The target is glutaredoxin 2 from Archaeoglobus, or possibly one domain of it: MKLIVFTKKDCPNCPYAKKIAKEVAEELGLEFEEIDIEKDLITALQYNVASTPSIALDEEVLFRGEVPTKEELKREIEKYLR

The starting design is a minibinder of 75 residues: RSKFFTRKFKTRRELRIFKKGLGEAAEEVAEAIKKSGNTDLYEAVKERVSKYTGMSEEEREDYAELLLDAIDELL

In silico complex, binder last:
């Protein structure tokens, strides 16, 4: 499973979103990827991501244009774990 | 005309993800039209596509057509 953070250049909340998402990915043993929606248009369209930060797990966008707490992010991800 | 998208996806999984995202975008545009009272679907689609500052003119046209088709399926 891969945790994905969508960012762009002028994004004040993106550094924090990356930090918590990376920490959660390490704690849960997930792959981590950052995608710049201005550099990787195709992936942004695939996920219907026009705002940042956004956080997805594999194919599912969990948080769209918002930053959860670390605990909220873990709780959402745990719905998909076995 | 949709050559851009058919040549970009290597797997059926990638294409399925794209179609899901496209459907979500279509629902959002349709909802925006109802909320604003906007009667011009084409202008609403152009506004949505304009959010992607990295698109070429050809990419904008291709995506706009796909988005229009997806919205038509909702109606």

The site centres on a helical stretch of the target, where Leu41, Ile42 and Leu45 offer a hydrophobic surface beside Gln46 and Tyr47. A loop follows with Asn48, Val49 and Ala50, and the target's Glu38, Glu59, Glu60 and Arg64 add charges. Each variant is made from the best design so far, called the working design, and compared with it. All structures and differences in binding are computed, with nothing measured.

What happens with p.Gly21Glu, in the binder's first helix? Predicted binding is greatly reduced, and the change is dropped. Gly21 lies just within reach of target Leu45, Gln46 and Asn48, and the glutamate variant cannot be placed reliably. Glycine has no side chain, so a likely explanation is that the helix passes too close to the target to accommodate a long, charged one.

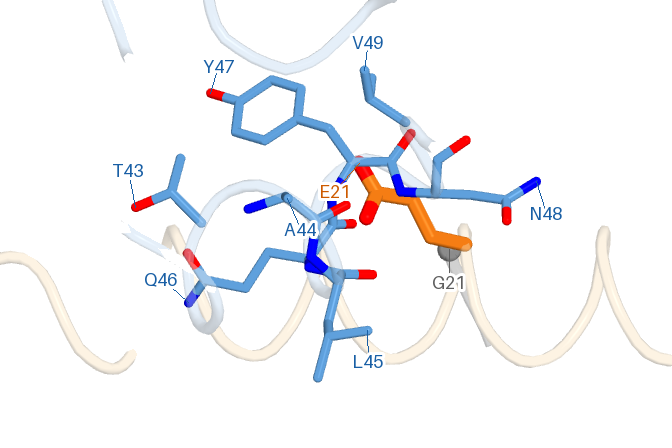
The change p.Gly21Glu is overlaid on the earlier pose near target Leu45, Gln46 and Asn48, with the old residue gray, the new one orange and the target blue. The close-ups each come from a single predicted structure, whose polar contacts are dashed; some don't hold up in repeat predictions, and the text doesn't count them.

How do p.Ala25Tyr, p.Arg48His and p.Gly54Ile fare together? The variant is predicted to bind more weakly and is set aside. Originally, Arg48 in the binder's second helix hydrogen-bonds to target Asn48, while Ala25 in the first helix and Gly54 in a loop graze target Asn48 and Leu41, respectively. The new arrangement is uncertain; added bulk or a lost hydrogen bond could be responsible.

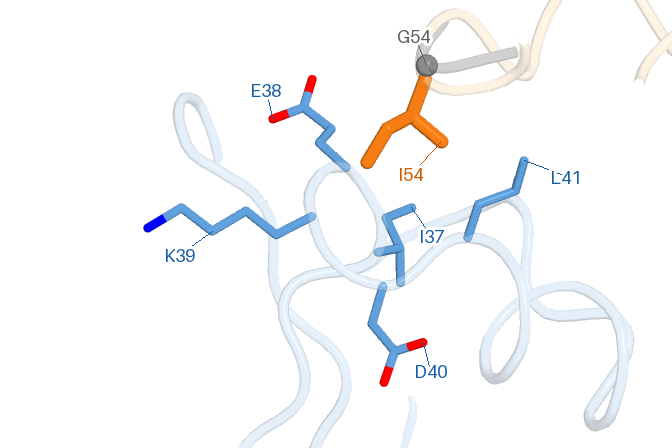
The change p.Gly54Ile is overlaid on the earlier pose near target Glu38 and Leu41.

What does p.Arg13His do in the first helix? Predicted binding is essentially unchanged, and Arg13 stays. Arginine rests against target Glu59 and forms a salt bridge with it, whereas histidine keeps the packing and offers a hydrogen bond. Either polar partner appears to serve this carboxylate.

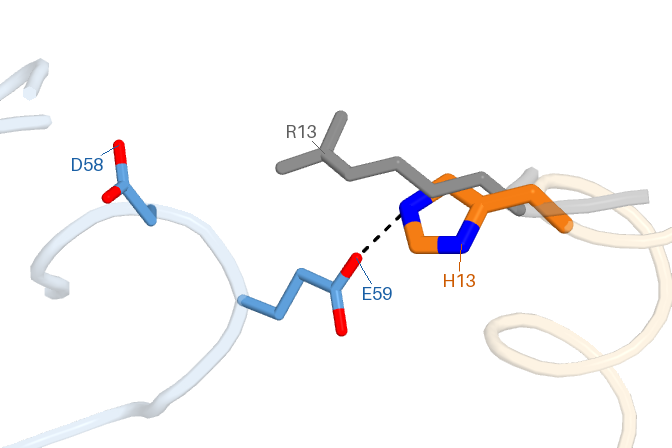
The change p.Arg13His is shown with target Asp58 and Glu59.

One turn along that helix, what comes of p.Ile17Leu? The modelled interface improves greatly, and this becomes the working design. Ile17 lies against target Gln46, Tyr47 and Glu59, while Leu17 in this model keeps only Gln46, so the contacts do not explain the gain. Leucine branches farther from the backbone and generally suits a helix better, which may contribute.

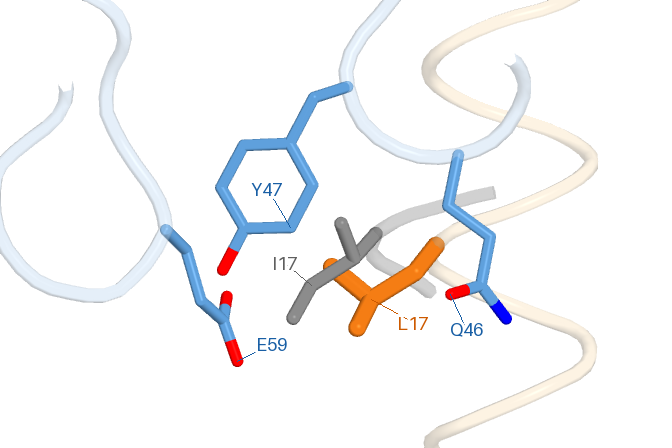
The change p.Ile17Leu is shown with target Gln46, Tyr47 and Glu59.

What follows from p.Phe18Gln, p.Thr53Asn and p.Met55Trp? Predicted binding is sharply reduced, so none is kept. Phe18 in the first helix covers target Leu45 and Gln46. In the binder's loop, Thr53 hydrogen-bonds to target Glu38 and Met55 nestles against target Leu41 and Leu45. No dependable complex emerges for the variant. Disturbed packing around the two leucines is plausible, although no single change can be blamed.

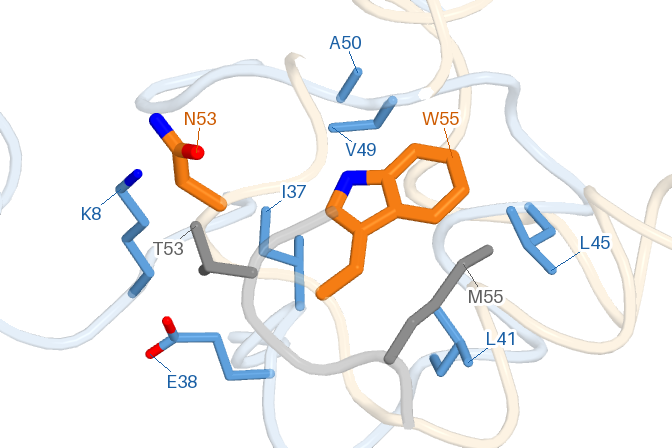
The changes p.Met55Trp and p.Thr53Asn are overlaid on the earlier pose near target Glu38, Leu41 and Leu45.

How does the design respond to p.Lys20Arg, p.Arg48Lys and p.Lys51Glu? It is predicted to bind more tightly, and all three enter the working design. In the first helix, Arg20 preserves the salt bridge to target Glu60 and adds a hydrogen bond to the backbone of target Glu59. In the second, Lys48 still hydrogen-bonds to target Asn48 and Glu51 still meets target Ala50. Arginine's ability to donate several hydrogen bonds could explain the gain, but its effect is not isolated.

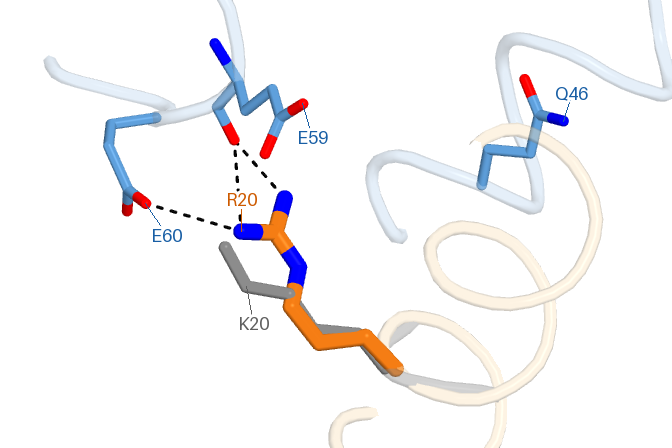
The change p.Lys20Arg is shown with target Gln46, Glu59 and Glu60.

What about p.Phe18Ser with p.Gly54Asn? The modelled interface deteriorates badly, and both are discarded. Where Phe18 covers target Leu45 and Gln46, the small serine only brushes Gln46. The binder shifts, losing Phe5's contact with target Ile42 and Glu14's backbone hydrogen bond with target Gln46. Asn54 does turn a faint contact with target Glu38 into packing and a hydrogen bond to its backbone, but this seems too little to offset the missing ring.

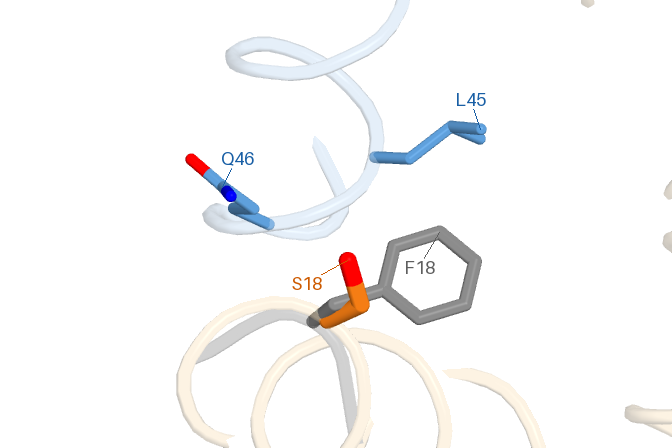
The change p.Phe18Ser is shown with target Leu45 and Gln46.

Where do p.Glu28Lys and p.Glu51Asp lead? This variant is predicted to bind far worse and is not kept. Glu28 in the first helix hydrogen-bonds to target Asn48, whereas lysine brings a positive charge close to target Arg64. Shortening the binder's Glu51 to aspartate also leaves little contact with target Ala50. Repulsion and lost packing may both contribute.

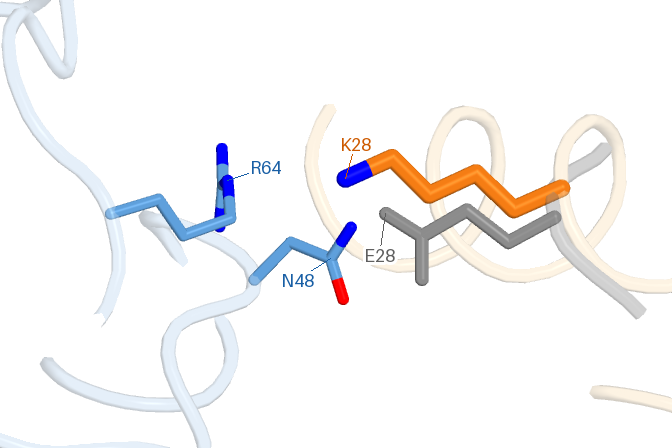
The change p.Glu28Lys is shown with target Asn48 and Arg64.

What is the effect of p.Arg13Gln, p.Glu24Asp and p.Ala25Gln, all in the first helix? Predicted binding is much reduced, and the working design stands. Beforehand, Arg13 pairs with target Glu59, Glu24 leans on target Asn48, and Ala25 skims that same asparagine. The variant's position is unresolved, leaving lost charge, shorter reach and crowding as possible causes.

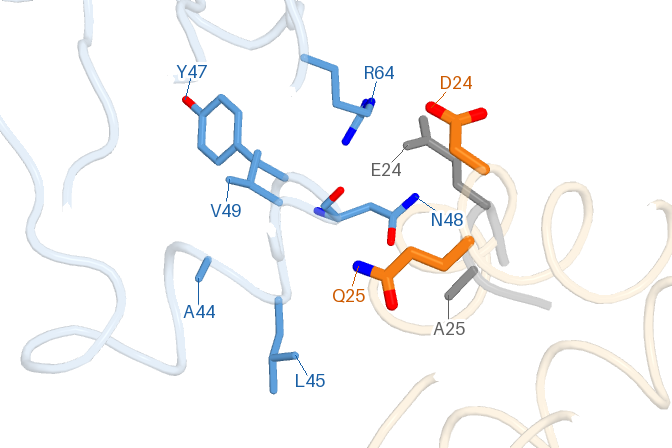
The changes p.Glu24Asp and p.Ala25Gln are overlaid on the earlier pose near target Asn48 and Arg64.

How do p.Phe5Leu, p.Leu17Ile and p.Ala25Pro turn out? Together they are predicted to make binding far weaker, and all are dropped. Phe5, in the binder's opening loop, spans target Leu41, Ile42 and Leu45; Leu17 now meets target Gln46 and Glu59; Ala25 sits near target Asn48. The new contacts cannot be trusted, but the variant removes a broad ring, reverses an earlier gain and puts proline where it could distort a helix.

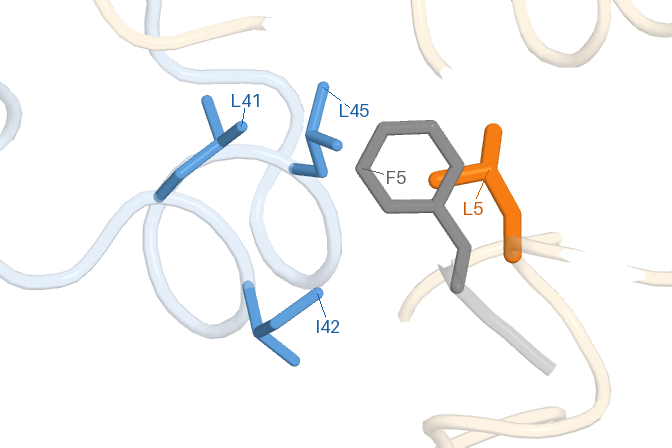
The change p.Phe5Leu is shown with target Leu41, Ile42 and Leu45.

What results from p.Phe9Leu with p.Glu51Lys? Predicted binding is improved, and both join the working design. In the opening loop, Phe9's packing against target Ile42 gives way to Leu9's light contact with target Ile42 and Gln46. Lys51, the starting residue restored, remains against target Ala50. Elsewhere, Arg20 gains packing with target Glu59 while Phe5 loses target Ile42. These mixed adjustments give no clear reason for the improvement.

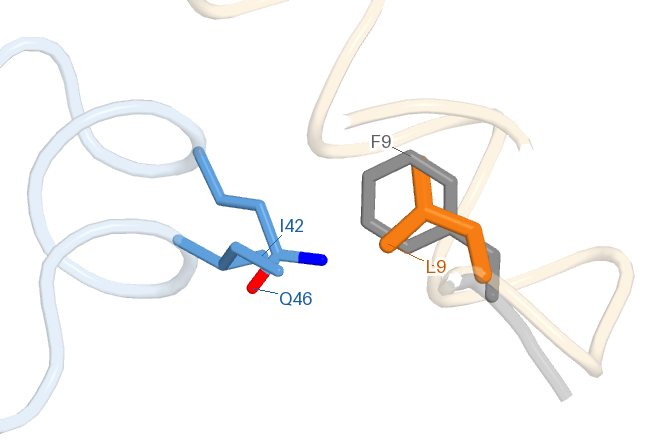
The change p.Phe9Leu is shown with target Ile42 and Gln46.

What if p.Leu17Glu is combined with p.Gly21Phe? The modelled interface deteriorates severely, and neither is retained. Leu17 normally lies against target Gln46 and Glu59, with Gly21 close to target Leu45, Gln46 and Asn48. The variant has no convincing placement. Its glutamate may be repelled by target Glu59, and its ring probably lacks room.

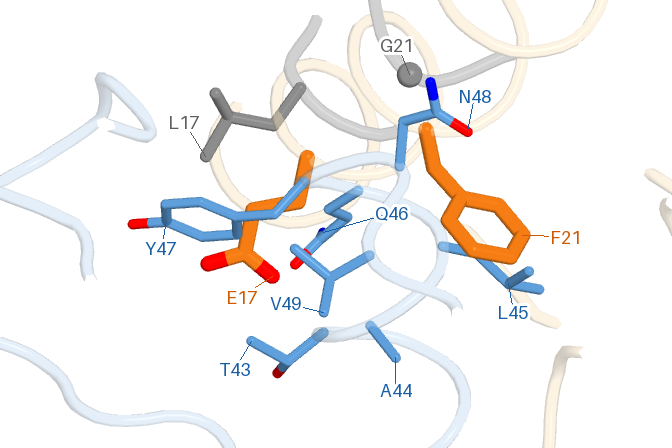
The changes p.Leu17Glu and p.Gly21Phe are overlaid on the earlier pose near target Leu45, Gln46 and Asn48.

How does p.Glu14Leu perform alone? The variant is predicted to bind much more weakly, so Glu14 stays. This first-helix residue has a backbone hydrogen bond with target Gln46, and with leucine the complex becomes uncertain. A backbone bond need not depend on the side chain, so that contact does not fully explain why glutamate is preferred.

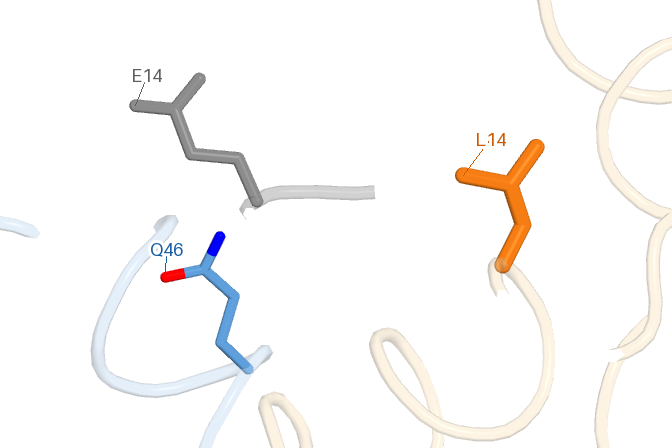
The change p.Glu14Leu is overlaid on the earlier pose beside target Gln46.

What do p.Glu28Gln and p.Lys51Asp bring? Predicted binding is reduced, and the pair is left out. Gln28 maintains the hydrogen bond to target Asn48, but Asp51 scarcely reaches target Ala50, against which lysine rests. Both variants containing Asp51 lose this packing, suggesting that length matters there, though each also removes the negative charge at binder position 28.

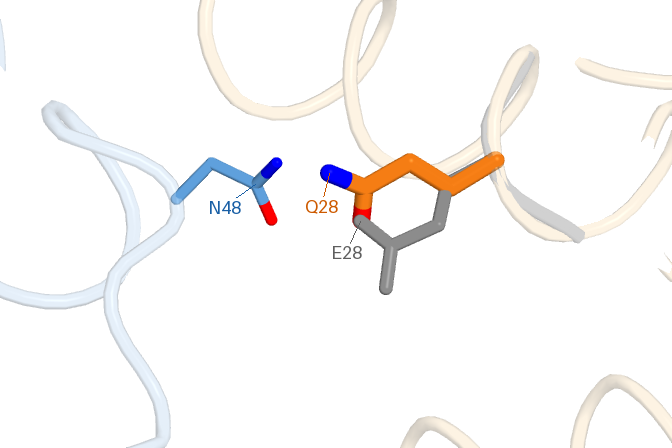
The change p.Glu28Gln is shown with target Asn48.

How does the first helix take p.Leu17Gln, p.Gly21Gln and p.Glu28Thr? The design is predicted to bind far worse, and none carries forward. The changes affect Leu17's packing with target Gln46 and Glu59, Gly21's close approach to target Leu45, and Glu28's hydrogen bond to target Asn48. No reliable geometry is available, but crowding at position 21 would fit the earlier replacements of glycine.

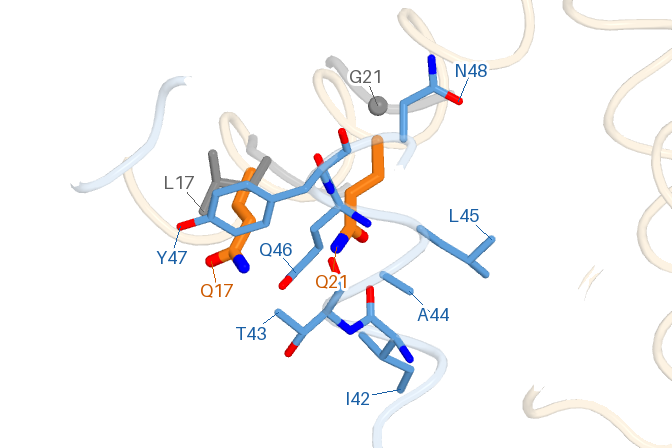
The changes p.Leu17Gln and p.Gly21Gln are overlaid on the earlier pose near target Leu45, Gln46 and Asn48.

What happens when p.Gly21Asp accompanies p.Glu59His? There is a large reduction in predicted binding, and the working design is retained. The binder's own Glu59, in its third helix, only grazes target Leu41, while Gly21 faces target Leu45, Gln46 and Asn48. How the variant docks is unclear. Losing glycine is again the likelier cause, although histidine is not tested separately.

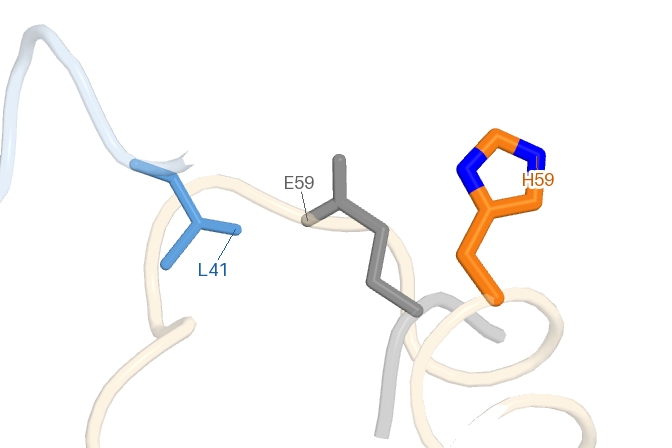
The binder change p.Glu59His is overlaid on the earlier pose beside target Leu41.

What comes of p.Leu17Asp, p.Arg20Gln and p.Tyr63Ser? The modelled interface deteriorates greatly, and all three are rejected. Leu17 and Arg20 ordinarily meet target Glu59, Arg20 pairs with target Glu60, and Tyr63 in the third helix rests on target Leu45. With no trustworthy structure, the inference is that a more negative binder surface suits those glutamates poorly, while serine cannot replace an aromatic ring.

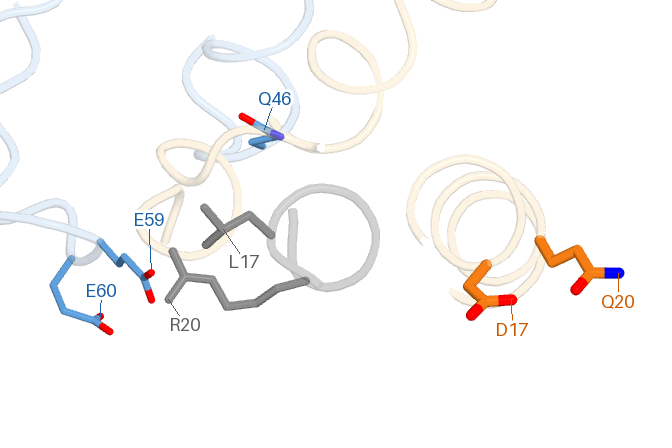
The changes p.Arg20Gln and p.Leu17Asp are overlaid on the earlier pose near target Gln46, Glu59 and Glu60.

How do p.Glu24His, p.Thr53His and p.Gly54Lys compare with the working design? They give much weaker predicted binding and are not adopted. Glu24 lies against target Asn48, while Thr53 hydrogen-bonds to target Glu38 and Gly54 lightly contacts it. The variant cannot be positioned with confidence. Bulkier residues may disturb either region, and their effects cannot be separated.

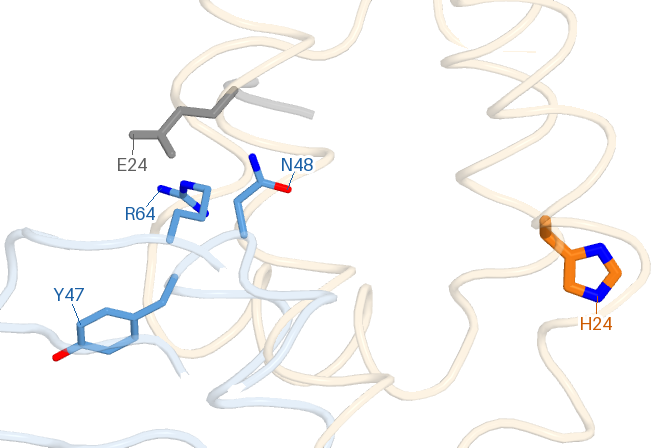
The change p.Glu24His is overlaid on the earlier pose near target Tyr47, Asn48 and Arg64.

The best design overall carries p.Phe9Leu, p.Ile17Leu, p.Lys20Arg and p.Arg48Lys. Its interface is modelled with confidence, and it is predicted to bind far more tightly than the starting design. Its sequence is: RSKFFTRKLKTRRELRLFKRGLGEAAEEVAEAIKKSGNTDLYEAVKEKVSKYTGMSEEEREDYAELLLDAIDELL

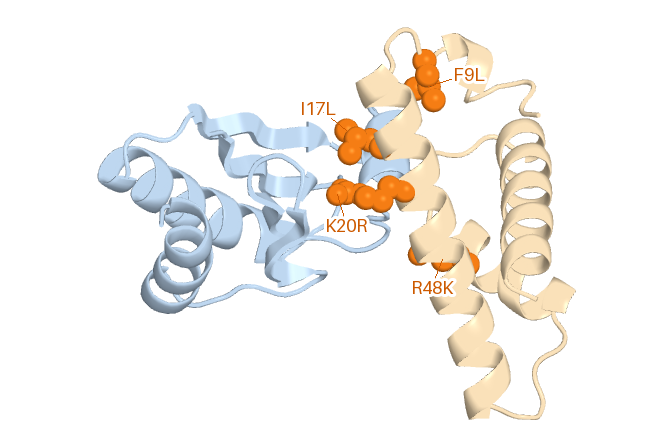
The whole final complex has the target in pale blue and the binder in pale orange, with side chains that differ from the start as orange spheres.

For this target, the predictions favor a hydrophobic core with polar partners around it. Large nonpolar or aromatic binder residues, here Phe5, Phe18, Tyr52, Met55 and Tyr63, collectively cover target Leu41 and Leu45. Along the first helix, single changes support leucine over isoleucine at 17, glutamate over leucine at 14, and glycine at 21, where there appears to be little space.

Around that core, the favored design meets target Glu59 and Glu60 with Arg13, Arg16 and Arg20, although histidine does about as well at 13. Binder Glu24, Glu28 and Lys48 surround target Asn48, binder Thr53 hydrogen-bonds to target Glu38, and a long side chain at 51 reaches target Ala50. These preferences are less certain, since most rest on contacts or combined changes. With the same caution, the predictions argue against adding bulk at binder positions 21 or 25, making 17 or 18 polar, shortening 51 to aspartate, or placing a positive charge beside target Arg64.